User: A lone helix-borne tryptophan stands out in a site otherwise made of strands and loops. The target is a DUF971 domain-containing protein from Balneolaceae, and the binder is a nanobody.

Target: MEPSTTPAGLEIDNENQKMLIEWGDGHLSVYPLYGLRKNCPCVVCRGGHSQMNKFEPEAFFEKDPARMEITSVKQIGNHALQITWHDGHDTGMYRWSTLRELDPENHKELDQ

Starting nanobody: EVQLVESGGGLVQAGGSLRLSCVASGITVGINTLAWYRQPPGNERDWVATISPAGIKYADSVKGRFTVSRDNAKNTLYLQMNSLEPEDTATYYCWDNDNKIWGQGTLVTVSS

Computed backbone of the complex, before any changes:
């Protein structure tokens, strides 16, 4: 029930390569799509059960990122967002709390 | 549990306007893919409009006359219907694509 991790709105902008989340506390998070793809939380993307690599928030600051496309999103219960990418990858369940922690605004020191 | 409740239907003269509301619980209107459908008497349910994080789309028969909007603070989806015609007479339904859930419907009758 934390407003800062409770989403109130979501926008996908494939043209400008961003996803936007409005939170219950009024904050607006803006996520470059490349960074979302590189930070997919699924087991395979995190290196498998034996590796489980940490998230890589520096990917949100990639200077010439490959273009990514989101074909759809779906809220899973009240706690996570499932993203379906153009290539069909859809196995990552992005917890809202994880998305808030990954907000590029929290990682500005990684920009360069 | 997910619940969608439509209201705002009624009797209106041709050329008039109505605004339908769909109040949601168990989901977040600002995140889900939602739609309006209508079922004319004795006919199949027809798609009217869809709103999603990626944008809004309308059926050709209602473009320019109907507008979908949402109020995330009230968790409510709206359908503004202008320039109503007798052919718009139908039961109007709100639909949540993420959970595959229908509302109960609200009847709109347009008299000539």
């Amino acid at each position: 029930m934390e407003p800062s991790t409770t989403p109130a709105g979501l926008e996908i902008d494939n043209e400008n390569q961003k996803m936007l989340i409005e939170w219950g506390d009024g904050h607006l998070s803006v996520y470059p799509l490349y960074g979302l793809r590189k930070n997919c939380p699924c087991v395979v993307c995190r290196g498998g059960h034996s590796q489980m690599n940490k998230f890589e928030p520096e990917a949100f600051f990639e200077k010439d990122p490959a273009r990514m496309e989101i074909t759809s999103v779906k809220q899973i219960g009240n706690h996570a967002l499932q993203i379906t990418w153009h290539d069909g990858h859809d196995t990552g369940m992005y917890r809202w709390s994880t998305l808030r922690e990954l907000d590029p605004e929290n990682h500005k020191e990684l920009d360069q | 549990e997910v619940q969608l409740v439509e209201s705002g239907g009624g009797l209106v003269q041709a050329g008039g306007s109505l605004r339908l509301s769909c109040v949601a619980s168990g989901i977040t209107v600002g995140i889900n893919t939602l739609a309006w459908y209508r079922q004319p008497p004795g006919n199949e349910r027809d798609w009217v409009a869809t709103i999603s994080p990626a944008g809004i789309k309308y059926a050709d028969s209602v473009k320019g006359r109907f507008t979908v909007s949402r109020d995330n603070a009230k968790n409510t989806l709206y359908l503004q219907m202008n320039s109503l015609e007798p052919e718009d007479t139908a039961t109007y339904y709100c639909w949540d694509n993420d959970n595959k859930i229908w509302g109960q419907g609200t009847l709109v009758t347009v008299s000539s």

How do they meet?

Expert: Every structure and binding outcome here is computed, not measured. Numbering runs sequentially along each chain, with no antibody scheme. The nanobody's CDR1 lies against the target from Pro7 to Leu10 and reaches that tryptophan, Trp96. CDR2 meets the target's Leu10, Ile12 and Val73, while CDR3 hydrogen-bonds to the backbone of its Gln75.

User: The first trial is I31K. The binder's Ile31, in CDR1, touches the target's Pro7, Gly9, Leu10, Gln75 and Trp96. What happens?

Expert: The variant is predicted to bind far worse, and it cannot be placed reliably on the target. Lysine probably brings an unpartnered charge into a largely nonpolar pocket. The starting design remains the current lead.

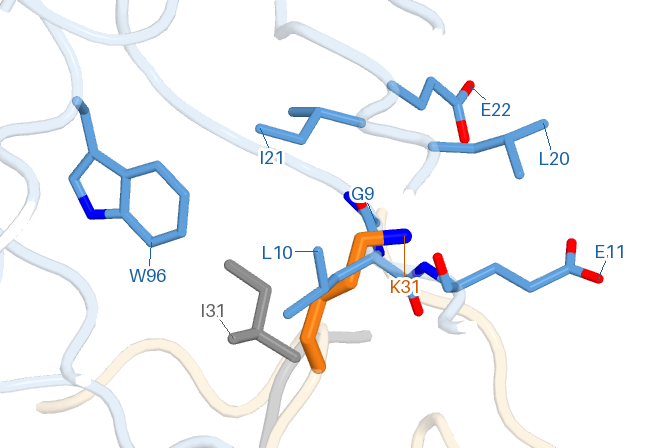
I31K overlaid on the earlier pose near target Leu10, Glu22 and Trp96, with the old side chain gray, the new one orange and target residues blue. These views use one predicted model apiece and draw its polar contacts as dashes; the description keeps to bonds found in a majority of the models.

User: What about P53W? The binder's Pro53, in CDR2, rests against target Leu10 and Val73 and shares a backbone hydrogen bond with Ile12.

Expert: It is predicted to be tolerated, with no real gain, so it is not kept. Tryptophan preserves the backbone bond and contacts the target's Ile12, Thr71, Ser72 and Val73, but leaves Leu10. The new contacts may simply offset the lost one.

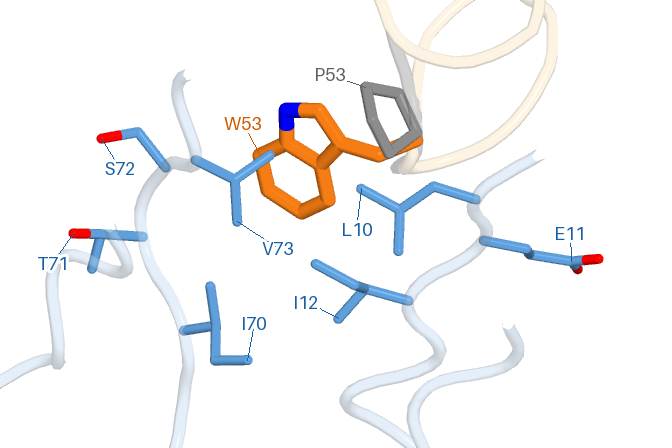
P53W with target Leu10, Ile12, Thr71, Ser72 and Val73.

User: And I31T, replacing the binder's isoleucine in the pocket by target Leu10 and Trp96?

Expert: The modelled interaction gets much weaker, with no dependable pose. Threonine is branched like isoleucine, but smaller and polar, so it likely underfills the pocket and places a hydroxyl against nonpolar surface.

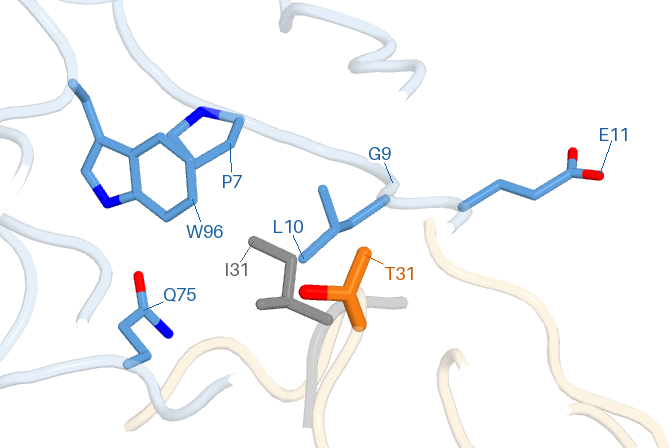
I31T overlaid on the earlier pose beside target Pro7, Leu10 and Trp96.

User: T28M changes the binder's Thr28, in CDR1, which contacts target Ala8. How does it fare?

Expert: Predicted binding is about the same, and threonine stays. Methionine touches the target's Pro7 instead of Ala8, apparently trading one small contact for another.

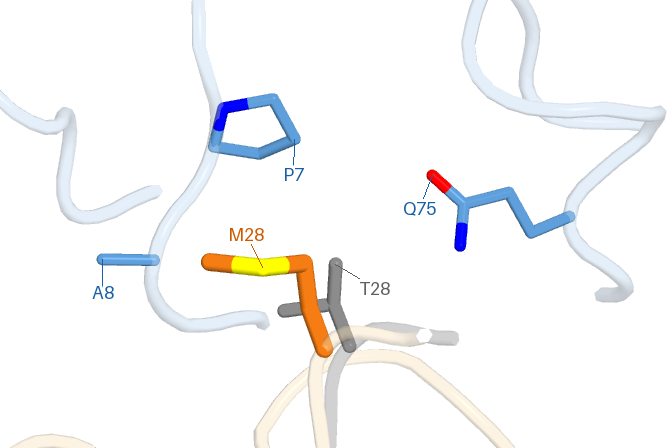
T28M near target Pro7, Ala8 and Gln75.

User: Next is A54L in CDR2, where the binder's Ala54 only grazes target Ile12.

Expert: This is a far better predicted binder and becomes the current lead. Leucine lies against the target's Ile12, Thr71 and Ser72, and the binder's Asn32 gains a hydrogen bond to target Gln75. The larger nonpolar side chain probably buries surface that alanine cannot reach.

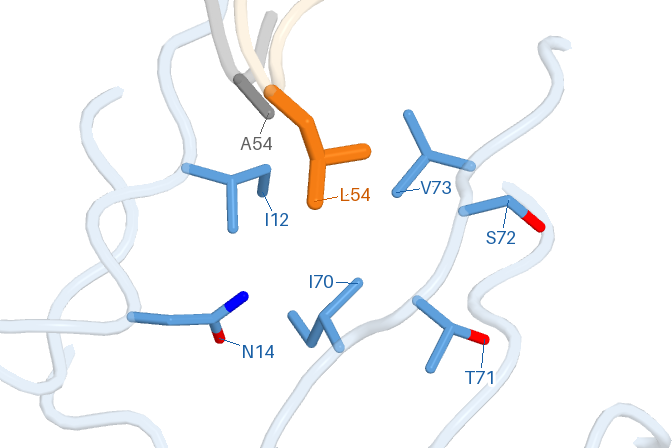
A54L with target Ile12, Ile70, Thr71 and Ser72.

User: With Leu54 in place, what does P53I do? The binder's proline contacts target Leu10 and Val73 and bonds to the Ile12 backbone.

Expert: It underperforms the current lead badly in silico, and its placement is uncertain. Isoleucine is nonpolar too, so that property alone is not enough. Proline's ring restricts the backbone and may help shape the loop, although the earlier tryptophan result shows it is not always required.

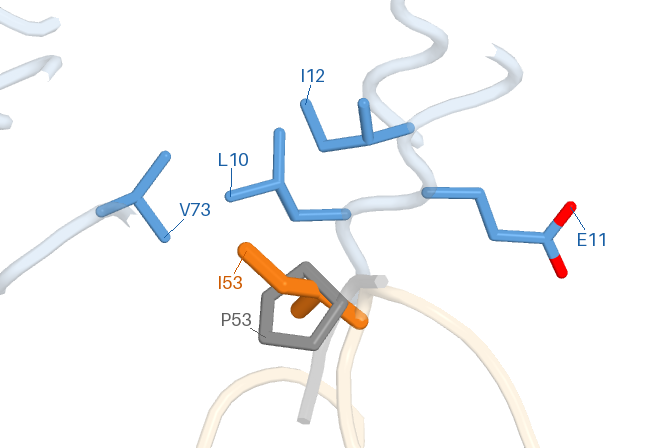
P53I beside target Leu10, Ile12 and Val73.

User: Suppose T28V and P53F come together, replacing the binder's contacts with target Ala8 and with Leu10 and Val73, respectively.

Expert: The pair is predicted to be very damaging, and no trustworthy complex emerges. Neither mutation is tested alone, so the blame cannot be assigned. An aromatic ring at 53 is tolerated beside the binder's Ala54, but might be crowded beside Leu54.

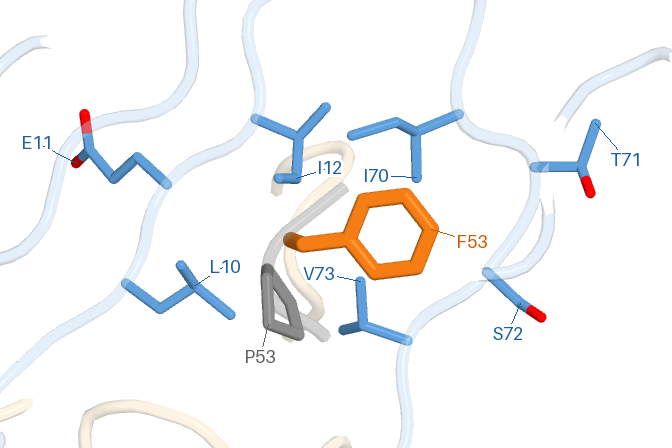
P53F, one of the paired mutations, near target Leu10, Ile12 and Val73.

User: What if I31K is made in the Leu54 design? The binder's Ile31 starts in its pocket by target Leu10 and Trp96.

Expert: Again the variant is predicted to bind far worse, without a reliable pose. The improved CDR2 contact apparently cannot pay for burying a charge under CDR1.

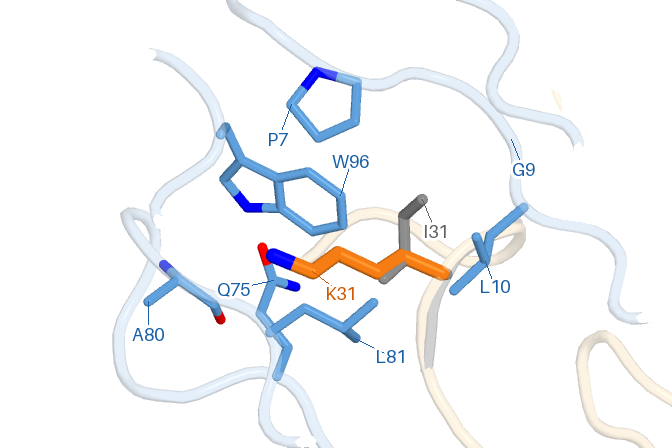
I31K overlaid on the earlier pose among target Pro7, Leu10, Leu81 and Trp96.

User: How about P53R, at the binder's proline against target Leu10 and Val73?

Expert: It is a much poorer predicted binder, and its position on the target is unresolved. Arginine is long, flexible and charged, which likely suits neither those nonpolar neighbours nor the shape of the loop.

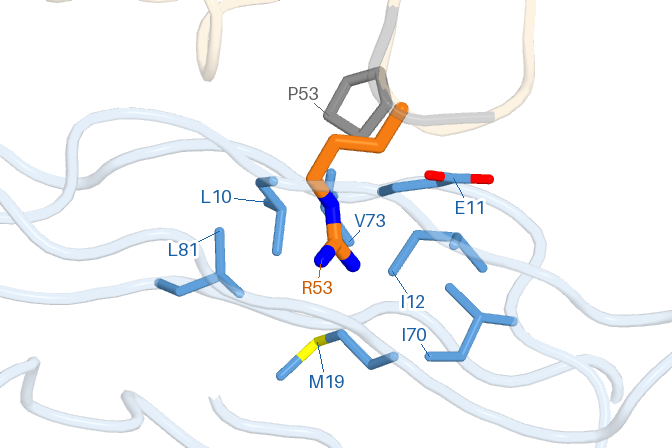
P53R overlaid on the earlier pose near target Leu10, Glu11, Ile12 and Val73.

User: L54G removes the binder's side chain that covers target Ile12, Thr71 and Ser72. What follows?

Expert: The modelled interaction gets weaker, so Leu54 stays. Glycine makes only glancing contact with target Ile12, and the binder's Asp98 loses a contact with target Lys74. Together with the alanine result, this suggests that position 54 needs enough side chain to cover the patch.

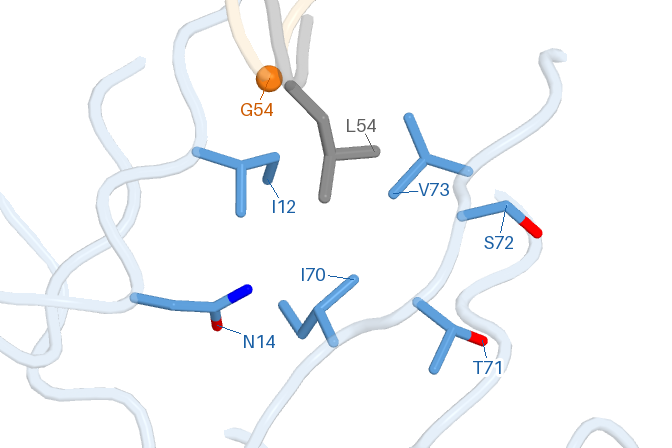
L54G with target Ile12, Thr71 and Ser72.

User: Now G30R. The binder's Gly30, in CDR1, makes a backbone-to-backbone hydrogen bond with target Leu10.

Expert: The mutation is predicted to be highly damaging. Arginine touches the target's Gly9 and forms a salt bridge with Glu22, but the backbone bond to Leu10 is gone. Glycine probably lets the two main chains approach closely, and an exposed salt bridge seems a poor substitute.

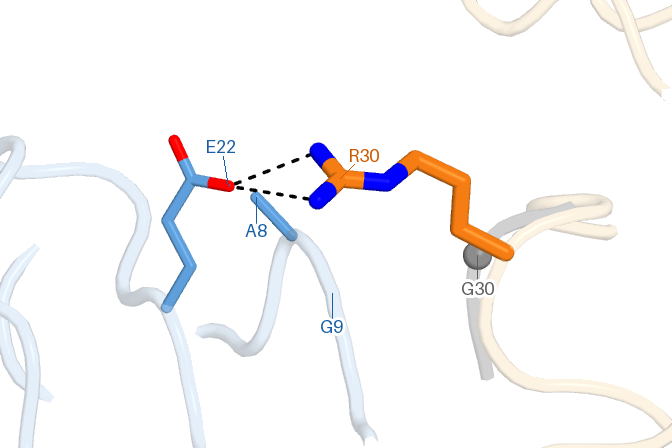
G30R beside target Ala8, Gly9 and Glu22.

User: N32Q lengthens the binder's Asn32, the CDR1 residue hydrogen-bonded to target Gln75. What is the result?

Expert: It outperforms the current lead in silico and takes its place. Gln32 itself only brushes target Gln75, while the binder's Ile31 gains a backbone hydrogen bond to that residue. Three contacts disappear: binder Ile31 with target Trp96, Leu54 with Thr71, and Asp98 with Lys74. These shifts do not clearly explain the gain.

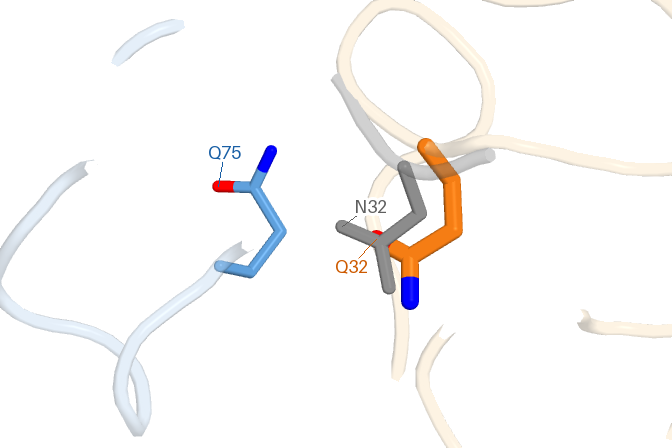
N32Q next to target Gln75.

User: On that design, what does D98M do? The binder's Asp98, in CDR3, now rests against target Gln75.

Expert: The variant is predicted to bind far worse. The nanobody adopts a different pose, with Met98 against the target's Asp13. A short polar residue may help hold the original orientation, but with the whole binder displaced, the local cause is unclear.

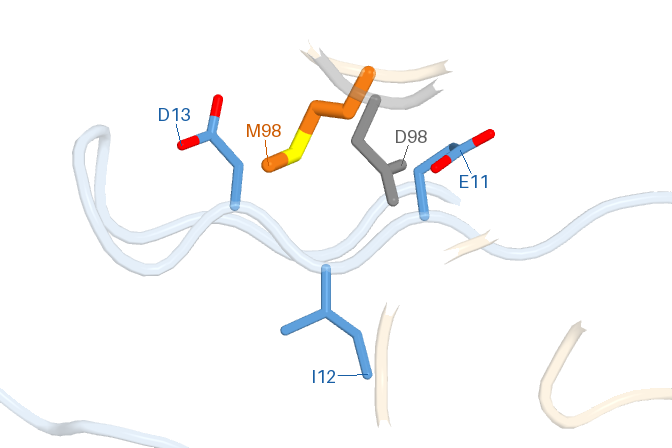
D98M near target Glu11, Ile12 and Asp13, with the old binder overlaid on the new pose.

User: Consider G30D with I31Q. The binder's Gly30 bonds to target Leu10, while Ile31 touches Pro7, Gly9, Leu10 and Gln75 and bonds to the last through the backbone.

Expert: The modelled interaction gets far weaker, with no convincing pose. Aspartate could obstruct the close backbone approach, and glutamine puts a polar amide in the pocket. Either or both may be responsible.

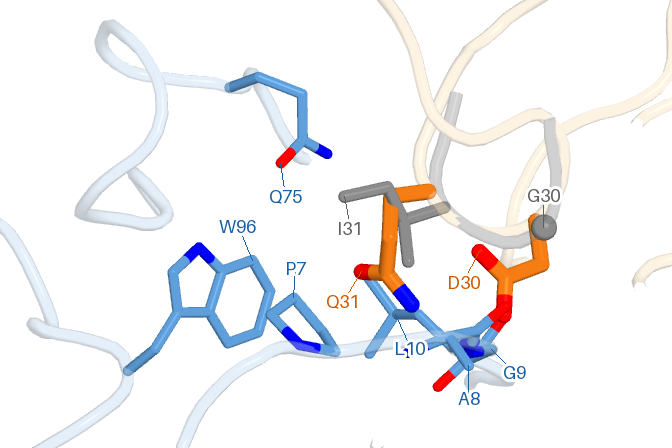
I31Q and G30D overlaid on the earlier pose near target Gly9, Leu10, Gln75 and Trp96.

User: And G30W with I31N, at the same two binder residues facing target Gly9 and Leu10?

Expert: This pair underperforms severely in silico and cannot be positioned with confidence. Tryptophan adds great bulk where there was no side chain, and asparagine is small and polar. Their effects cannot be separated, but the result agrees with the single mutations at both positions.

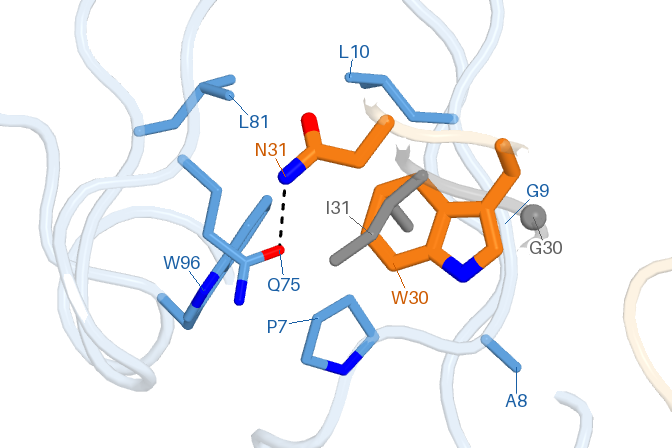
I31N and G30W near target Gly9, Leu10, Gln75 and Trp96.

User: What about I31L with L54F? The binder's Ile31 touches target Pro7, Gly9, Leu10 and Gln75, and Leu54 now touches Ile12, Ile70 and Ser72.

Expert: The combination is predicted to be advantageous and becomes the current lead. Leu31 keeps those neighbours and reaches target Trp96, though the backbone bond to Gln75 is lost. Phe54 adds target Thr71 to its patch. The binder's Gln32 gains a hydrogen bond to target Gln75, and its framework Asn72 gains one to Glu22. Both new side chains plausibly fit better while staying nonpolar, but neither can be credited alone.

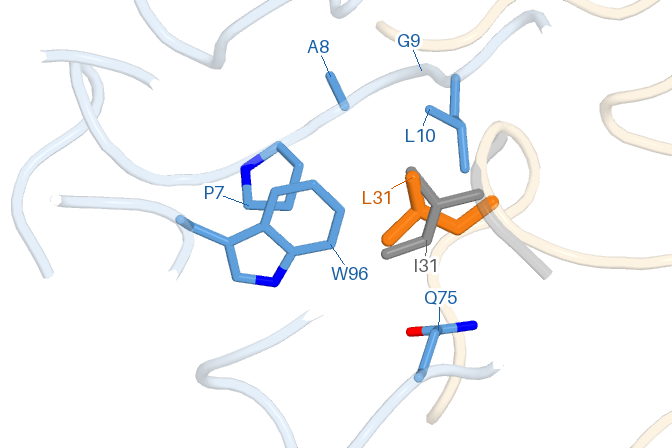
I31L, one of the paired mutations, with target Pro7, Leu10, Gln75 and Trp96.

User: Then L31T with P53I? The binder's Leu31 fills the pocket by target Trp96, and Pro53 meets Leu10, Ile12 and Val73.

Expert: The result is a far poorer predicted binder with no settled pose. Threonine at 31 and isoleucine at 53 are each damaging alone in earlier designs, so both probably contribute here.

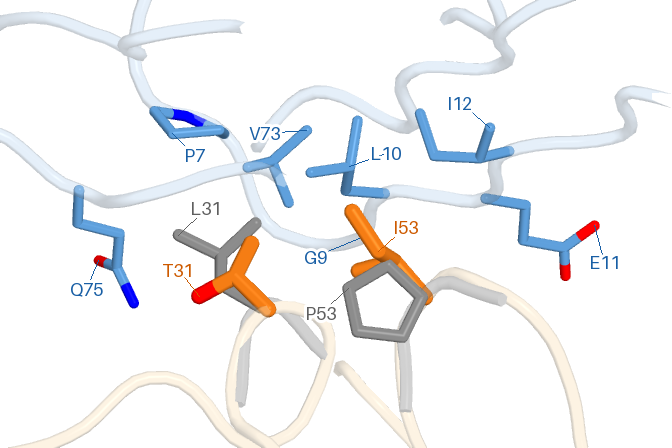
L31T and P53I overlaid on the earlier pose near target Pro7, Leu10, Ile12 and Val73.

User: F54Y adds a hydroxyl to the binder's Phe54, which lies on target Ile12, Ile70, Thr71 and Ser72. How does that fare?

Expert: It is predicted to bind worse, so phenylalanine stays. Tyrosine hydrogen-bonds to the backbone of target Ser72 and Val73, but retains close nonpolar contact only with Ile12. The binder's Pro53 also loses target Val73. Satisfying the hydroxyl may shift the ring, costing more buried surface than the new bonds repay.

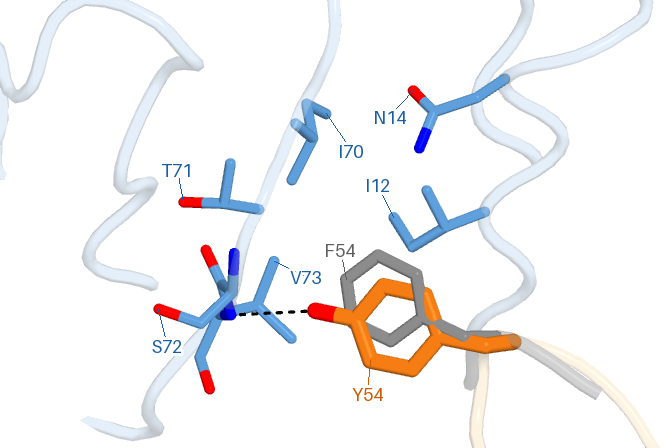
F54Y with target Ile12, Ile70, Thr71, Ser72 and Val73.

User: Which design comes out best overall?

Expert: The one carrying I31L, N32Q and A54F. It is predicted to bind far better than the start, and its interface is modelled with confidence.

Final nanobody: EVQLVESGGGLVQAGGSLRLSCVASGITVGLQTLAWYRQPPGNERDWVATISPFGIKYADSVKGRFTVSRDNAKNTLYLQMNSLEPEDTATYYCWDNDNKIWGQGTLVTVSS

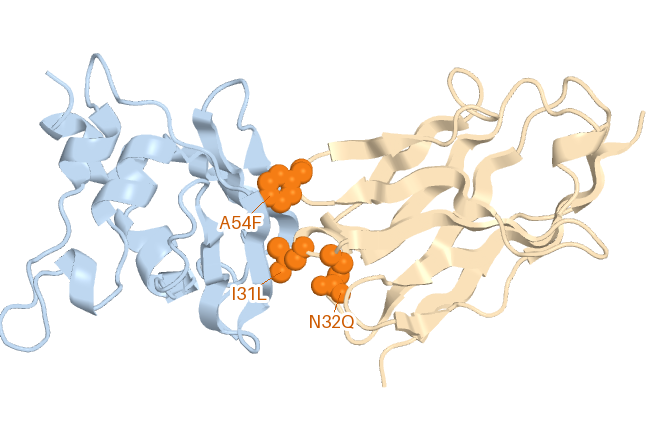
The final complex, with the target pale blue, the binder pale orange and the side chains that differ from the start as orange spheres.

User: What does this target want from a binder?

Expert: The predictions favor two nonpolar anchors. One is leucine or isoleucine at binder position 31, in the pocket formed by target Pro7, Gly9, Leu10, Gln75 and Trp96. The other is leucine or phenylalanine at 54, covering target Ile12 and the stretch from Ile70 to Ser72.

Beside each anchor, they favor a backbone hydrogen bond: binder Gly30 to target Leu10, and binder Pro53 to target Ile12. Proline is the safest choice at 53, with tryptophan tolerated only in the Ala54 design where it is tried. Near target Gln75, they favor glutamine at binder position 32 and retaining Asp98. Position 28 accepts threonine or methionine.

They disfavor charged or polar residues at 31, replacing the glycine at 30, isoleucine or arginine at 53, and a tiny side chain or a ring hydroxyl at 54. In these models, a new salt bridge or hydrogen bond does not make up for disturbing the backbone pairing or the nonpolar fit.